A lone phenylalanine sits on a strand at an otherwise largely helical site, in the company of aliphatic side chains and several acidic ones. The site belongs to a plasmid stabilization system protein from Acinetobacter, and the binder is a 122-residue nanobody. All structures and outcomes here are computed, so experiments might tell a different story.

Target sequence: MKVIFTKQAENDLEQIADFIALDNPIRALSFIKELEQKSLAIADMPKAFPIVSELPELNIRRRVYQNYSIFFCIEVEGIFIVRILNSTMNYTALFES

Starting nanobody, numbered sequentially along the chain: QVQLQESGGGSVQAGGSLTLSCAASGYTISQKVMGWFRQAPGKENEGVAAIAGPREIITYADSVKGRFTISRDNAKDTVYLRMNSLKPEDTAIYYCASLRRKHKHPNQIDYWGQGTQVTVSS

At the start, binder Val33, Phe37, Ala50 and Leu99 cover a hydrophobic patch around target Pro25, Ile26, Leu29 and Ile32, while binder Lys32 forms a salt bridge with target Glu14. Each round makes replacements in the parent, meaning the best nanobody so far, and is judged against it.

## Round 1: I57A and H103F

What do I57A and H103F mean for target engagement?

Prediction: Probably weaker engagement, so the parent stays.

In CDR2, Ile57 rests against target Leu22 and Pro25, while His103 in CDR3 grazes target Glu10. The variant cannot be placed reliably. Alanine may give up useful hydrophobic contact, but either replacement could be responsible.

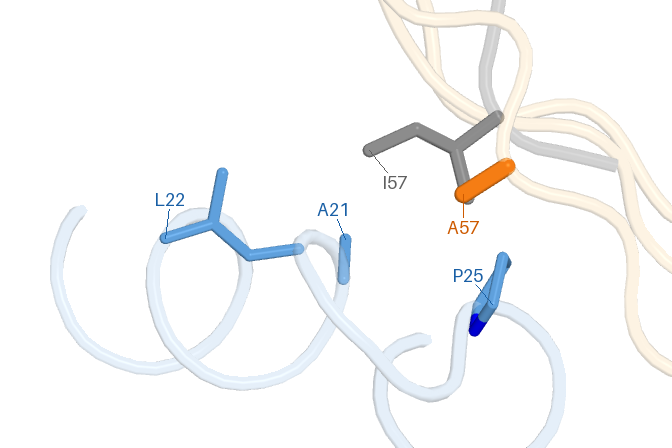
I57A near target Ala21, Leu22 and Pro25, with the old side chain gray, the new one orange and target residues blue. Dashes in these pictures mark polar contacts in a single prediction; the text follows the consensus of the predictions, so the two can differ.

## Round 2: A97F and I109N

Might the variant with A97F and I109N bind more poorly?

Prediction: Yes, poorer binding is expected, and both are dropped.

In CDR3, Ala97 lies at the edge of target Leu29, and Ile109 packs against target Phe5 and Glu36. No dependable pose emerges, so crowding by phenylalanine and lost packing with polar asparagine are only possible explanations.

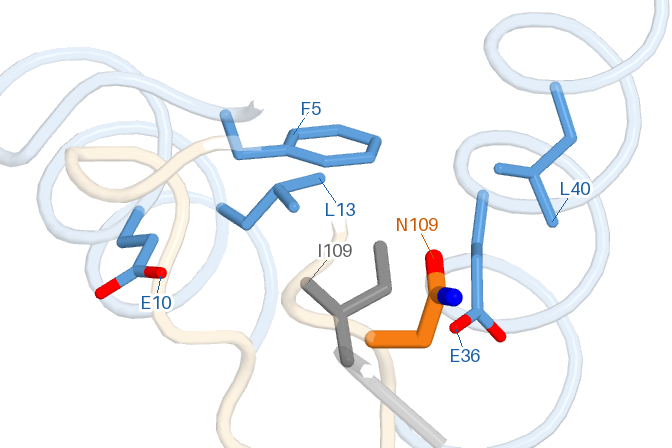
I109N laid onto the parent's pose, with target Phe5, Glu10, Leu13, Glu36 and Leu40.

## Round 3: P106G and Q108L

If you order the variant with P106G and Q108L, should you expect better or worse binding?

Prediction: Better; modelled binding improves, and this becomes the parent.

Neither original CDR3 residue holds a steady contact, nor does Gly106. Leu108, however, settles against target Phe5 and Glu36. Binder Asn107 also reaches target Phe5, and binder Ile109 gains packing with target Glu14 and a backbone hydrogen bond to Glu36. A freer loop and a hydrophobic side chain may work together, though their shares cannot be separated.

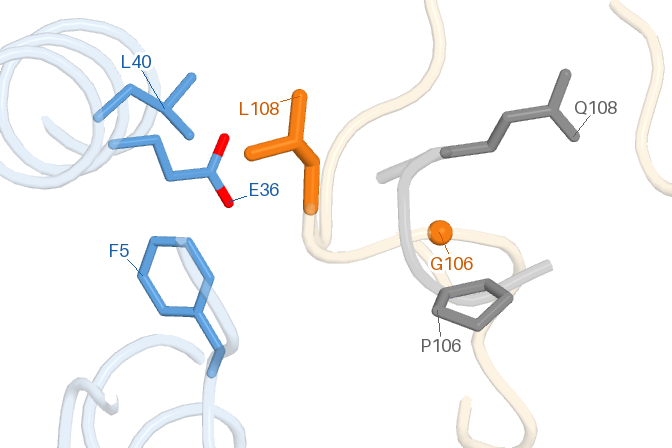
Q108L and P106G with target Phe5, Glu36 and Leu40, the old binder laid onto the new pose.

## Round 4: I51Y

Does I51Y make the nanobody less effective at binding?

Prediction: No; it should be about equally effective. The parent keeps Ile51.

Both side chains at this CDR2 position only brush target Pro25, so the aromatic ring seems to find nothing more to hold.

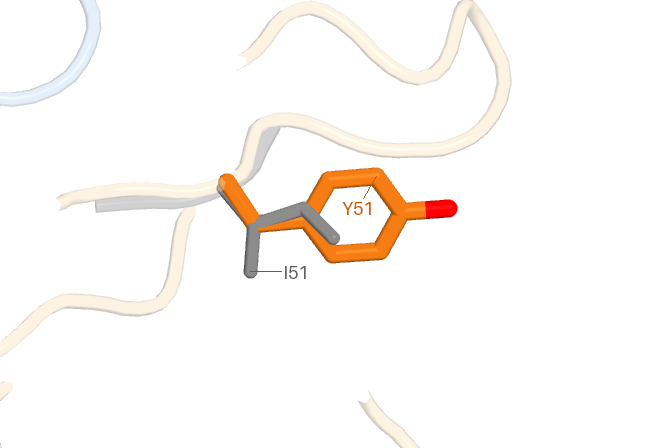
I51Y, with no target residue close enough to draw.

## Round 5: D110S

Is binding increased, decreased or unchanged by D110S?

Prediction: Computed binding is increased, and Ser110 is carried forward.

The parent's Asp110, in CDR3, puts a negative charge beside target Glu36. Serine instead hydrogen bonds to that glutamate through both backbone and side chain, plausibly turning repulsion into attraction. Elsewhere, binder Phe37 gains contact with target Ile26, and binder Ile109 loses contact with target Glu10.

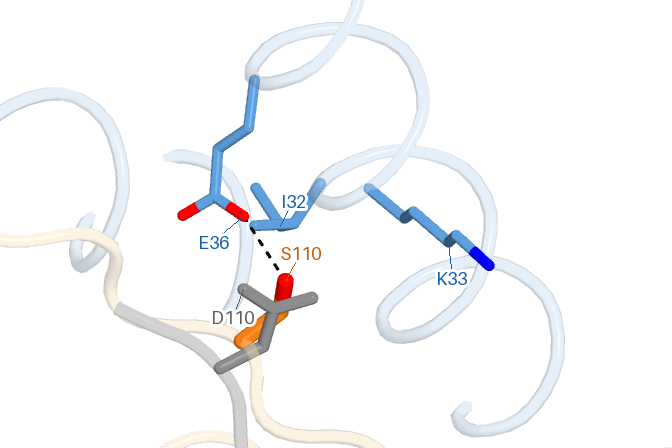
D110S beside target Ile32, Lys33 and Glu36.

## Round 6: L108P

What is the consequence of L108P for target engagement?

Prediction: Probably no change. Leu108 stays.

Leucine lies against target Phe5, Glu36 and Leu40, whereas proline only skims Glu36. The contacts do not explain why losing that packing costs so little.

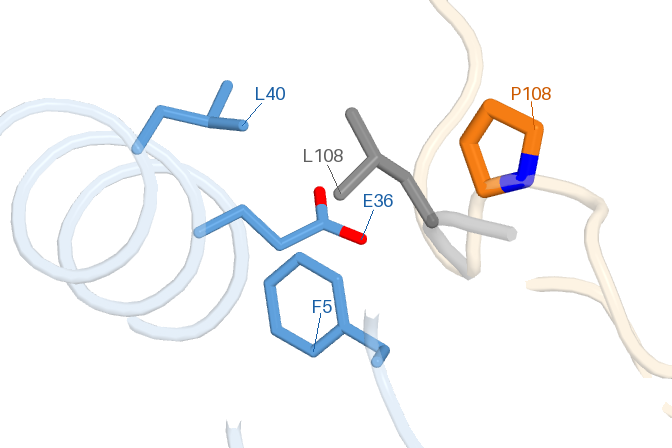
L108P beside target Phe5, Glu36 and Leu40.

## Round 7: R101G

Might R101G be expected to weaken binding?

Prediction: No; it should bind better, and Gly101 joins the parent.

Arginine and glycine alike make only marginal contact with target Glu14, leaving the gain unexplained. Glycine may let CDR3 adopt a more comfortable shape.

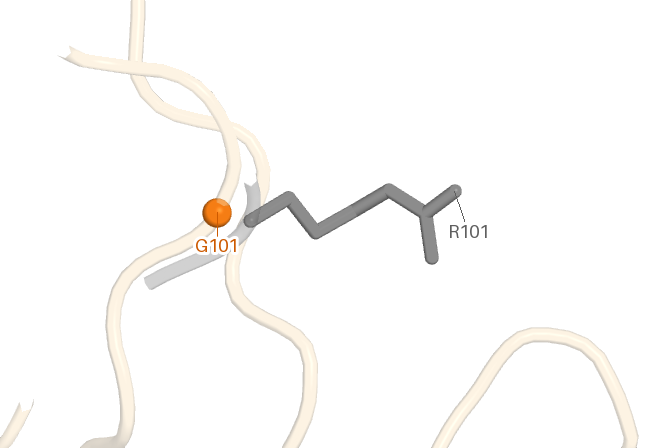
R101G, with no target residue near enough to show.

## Round 8: A97V

Before ordering A97V, would you expect it to bind better or worse than the parent?

Prediction: Worse; predicted binding drops, so Ala97 remains.

Both residues pack against target Leu29. With valine, though, binder Phe37 loses target Ile26 and binder Leu99 loses target Ala28. The branched side chain may nudge its neighbours off the hydrophobic patch.

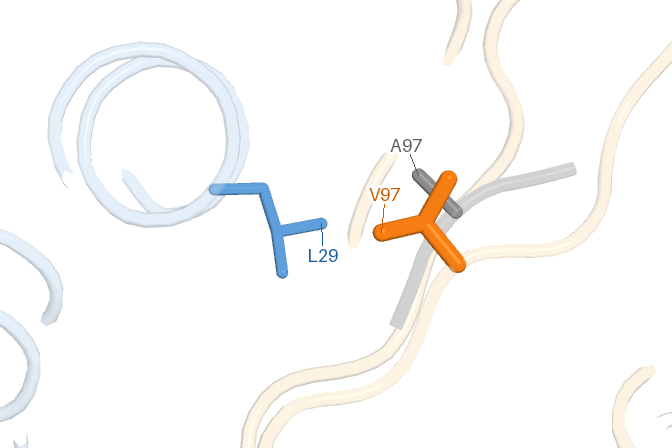
A97V beside target Leu29.

## Round 9: S98M

Does S98M render the binder less effective?

Prediction: No; similar binding is expected, and Ser98 is retained.

This CDR3 position hardly reaches target Leu29 with either residue. Methionine's extra hydrophobic length apparently goes unused.

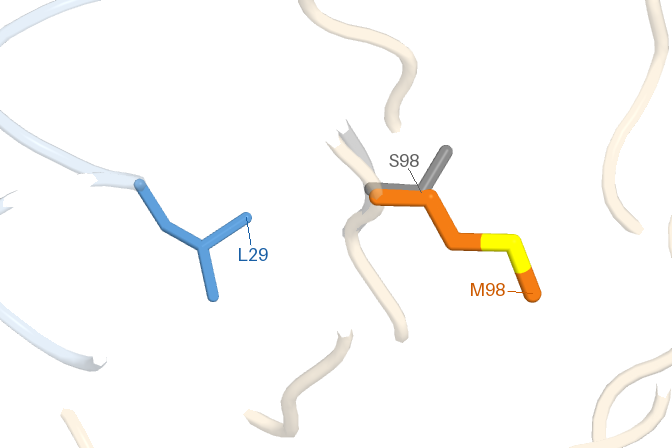
S98M near target Leu29.

## Round 10: A52G and K102A

Do A52G and K102A leave binding increased, decreased or unchanged?

Prediction: Increased in the model. Both enter the parent.

In CDR2, Ala52 rests on target Pro25, while glycine only grazes Ala21 and Pro25. In CDR3, Lys102 has no lasting contact, but alanine packs against target Glu10 and Glu14 and makes a backbone hydrogen bond to Glu14.

Binder Pro54 also gains target Asp18, Ala21 and Leu22, although binder Ile57 loses target Leu22 and binder Arg100 loses its salt bridge to target Glu14. The smaller pair may let the loops settle closer, but neither can take the credit alone.

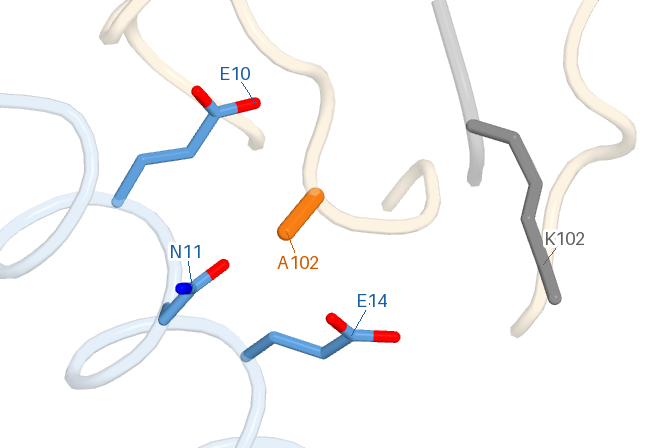
K102A with target Glu10, Asn11 and Glu14, the old binder laid onto the new pose.

## Round 11: R55K

How does R55K affect target engagement?

Prediction: Probably no change, and Arg55 stays.

This CDR2 arginine packs against target Leu22, hydrogen bonds to its backbone and forms a salt bridge with target Asp23. Lysine keeps only the packing, suggesting that those polar contacts add little overall.

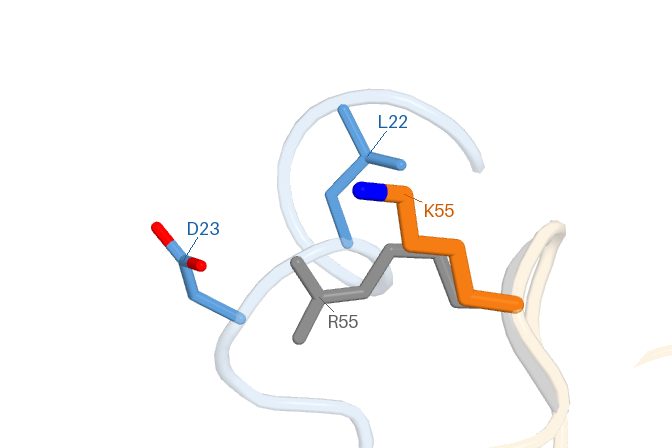
R55K beside target Leu22 and Asp23.

## Round 12: L108M

Might the L108M variant bind more poorly?

Prediction: No; better binding is expected, making it the new parent.

In the current parent, Leu108 touches target Phe5 and Glu36 but no longer Leu40. Methionine reaches all three, and its longer, flexible chain may fit this surface better. The gain comes despite binder Asn107 losing a backbone hydrogen bond to target Glu10.

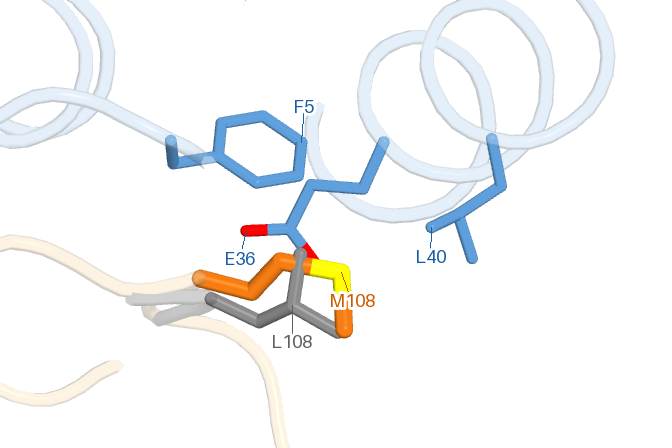
L108M beside target Phe5, Glu36 and Leu40.

## Round 13: R100K and S110V

Would ordering R100K with S110V get you a better or worse binder?

Prediction: Far worse; computed binding drops sharply. Neither is kept.

In CDR3, Arg100 forms a salt bridge with target Glu10, while lysine merely brushes Glu10 and Glu14. Val110 packs against target Ile32 and Lys33 but loses serine's hydrogen bonds to Glu36. Binder Ile109 gains packing, yet CDR2 loses some, and binder Lys32 loses its salt bridge to target Asp18. The missing polar contacts are a likely cause, with either replacement potentially to blame.

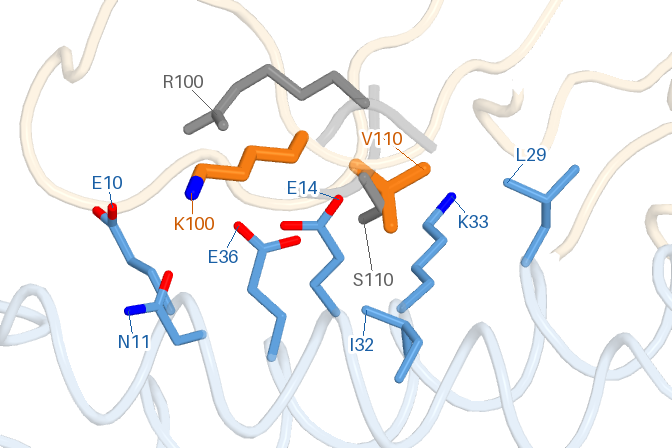
S110V and R100K with target Glu10, Asn11, Glu14, Leu29, Ile32, Lys33 and Glu36.

## Round 14: S110D

Does S110D make the nanobody less effective at binding?

Prediction: Yes, it is expected to be far less effective. Ser110 stays.

Restoring aspartate trades the hydrogen bonds to target Glu36 for neighbouring negative charges. The disruption seems to spread: binder His103 and Gly106 lose backbone hydrogen bonds to target Glu10, and binder Lys32 parts from target Asp18. This single replacement shows that position 110 matters on its own.

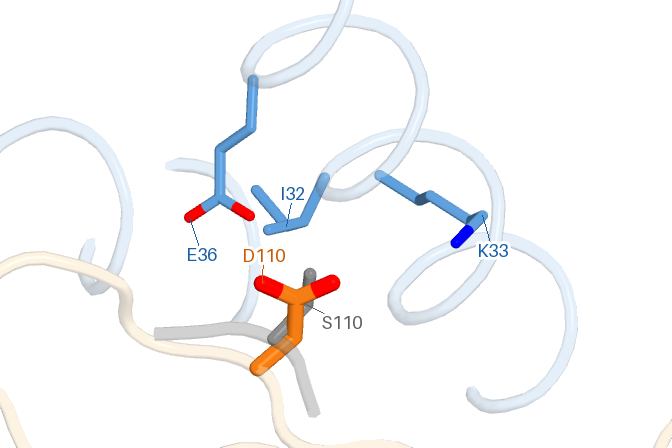
S110D beside target Ile32, Lys33 and Glu36.

## Round 15: H103Y and S110N

With H103Y and S110N, is binding increased, decreased or unchanged?

Prediction: Greatly decreased in the model, so the parent stands.

His103 makes a backbone hydrogen bond to target Glu10, whereas tyrosine finds no stable contact. Asn110 gives up serine's bonds to target Glu36, instead bonding to the backbone of target Leu29 and touching Ile32. Binder Lys32 and Arg100 lose their salt bridges too. Polarity alone may not suffice at 110, though the tyrosine clouds that reading.

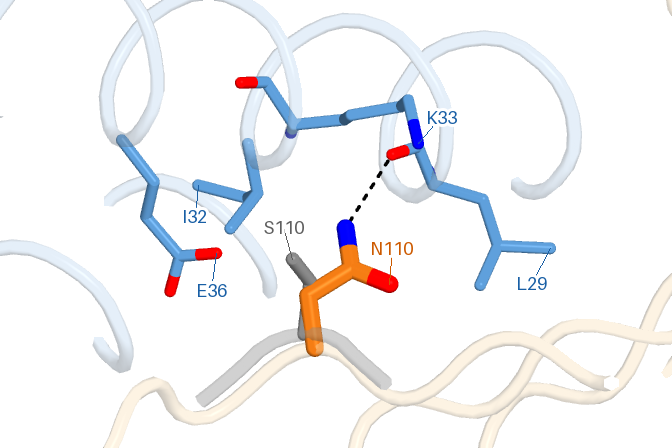
S110N beside target Leu29, Ile32, Lys33 and Glu36.

## Round 16: G101S and M108P

What do G101S and M108P do to target engagement?

Prediction: Probably weaken it, and both are set aside.

Ser101, like glycine, only skims target Glu14. Pro108 keeps target Glu36 but loses Phe5 and Leu40. Binder Gly106 and Asn107 gain backbone hydrogen bonds, while binder Arg100 loses its salt bridge to target Glu10. Losing methionine's fit could explain the decline, but so could reduced flexibility at 101.

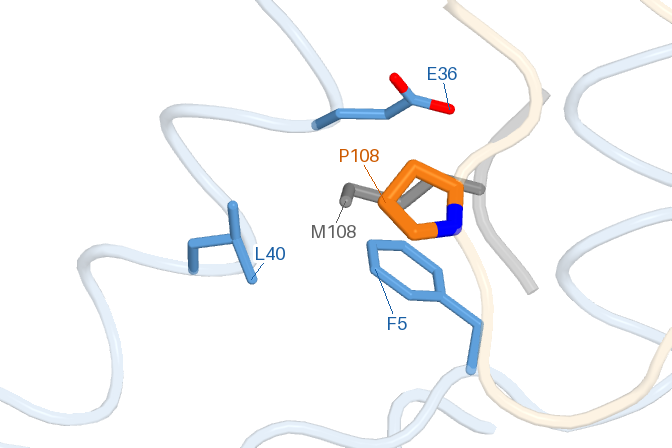
M108P beside target Phe5, Glu36 and Leu40.

## Round 17: A97Y

Might A97Y bind the target more poorly?

Prediction: Yes, much poorer binding is expected. Ala97 remains.

Alanine just reaches target Leu29. Tyrosine hydrogen bonds to that residue's backbone and packs against it and target Lys33. However, binder Lys32 loses target Asp18, and binder Pro54 loses target Ala21 and Leu22, although Ile57 regains the latter. As with valine, added bulk may unsettle the wider interface.

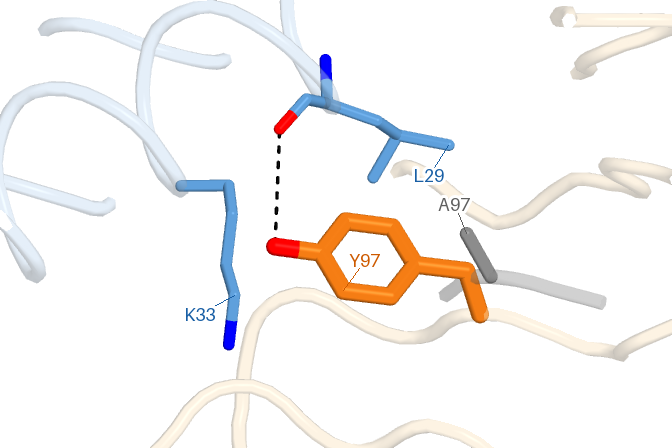
A97Y beside target Leu29 and Lys33.

## What this target wants

The best design comes from round 12 and is predicted to bind far better than the start. It carries A52G, R101G, K102A, P106G, Q108M and D110S.

Final sequence: QVQLQESGGGSVQAGGSLTLSCAASGYTISQKVMGWFRQAPGKENEGVAAIGGPREIITYADSVKGRFTISRDNAKDTVYLRMNSLKPEDTAIYYCASLRGAHKHGNMISYWGQGTQVTVSS

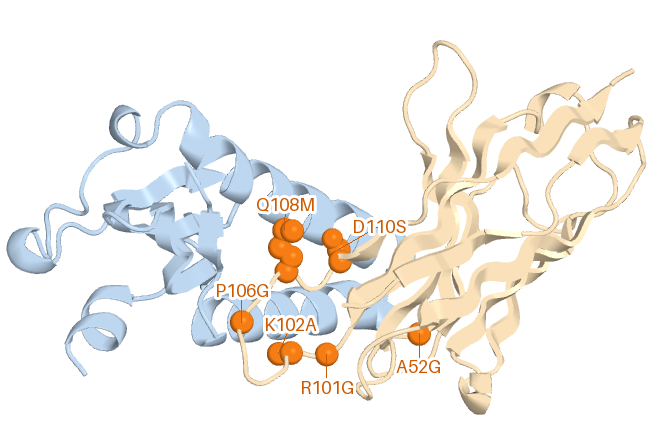
The final complex, with the target pale blue, the binder pale orange and side chains that differ from the start as orange spheres.

The predictions favor a hydrophobic centre with well-placed polar contacts around it. In the confidently modelled final complex, binder Val33, Phe37, Ala50 and Leu99 cover the patch around target Pro25, Ile26 and Leu29, with binder Pro54, Ile57 and Ile109 extending the packing. Binder Lys32 pairs with target Glu14 and Asp18, and binder Arg100 with target Glu10. None of these positions is tested alone.

The clearest preferences lie in CDR3: serine at 110 to hydrogen bond with target Glu36, methionine at 108 to span target Phe5 and Leu40, small alanine at 97 beside target Leu29, and glycine at 101. Binder Gly52, Ala102 and Gly106 also point toward small side chains, though each arrives as part of a pair.

The predictions argue against negative charge at 110 and bulk at 97. They also favor judging the whole interface, since a side chain can gain contacts of its own while others lose theirs.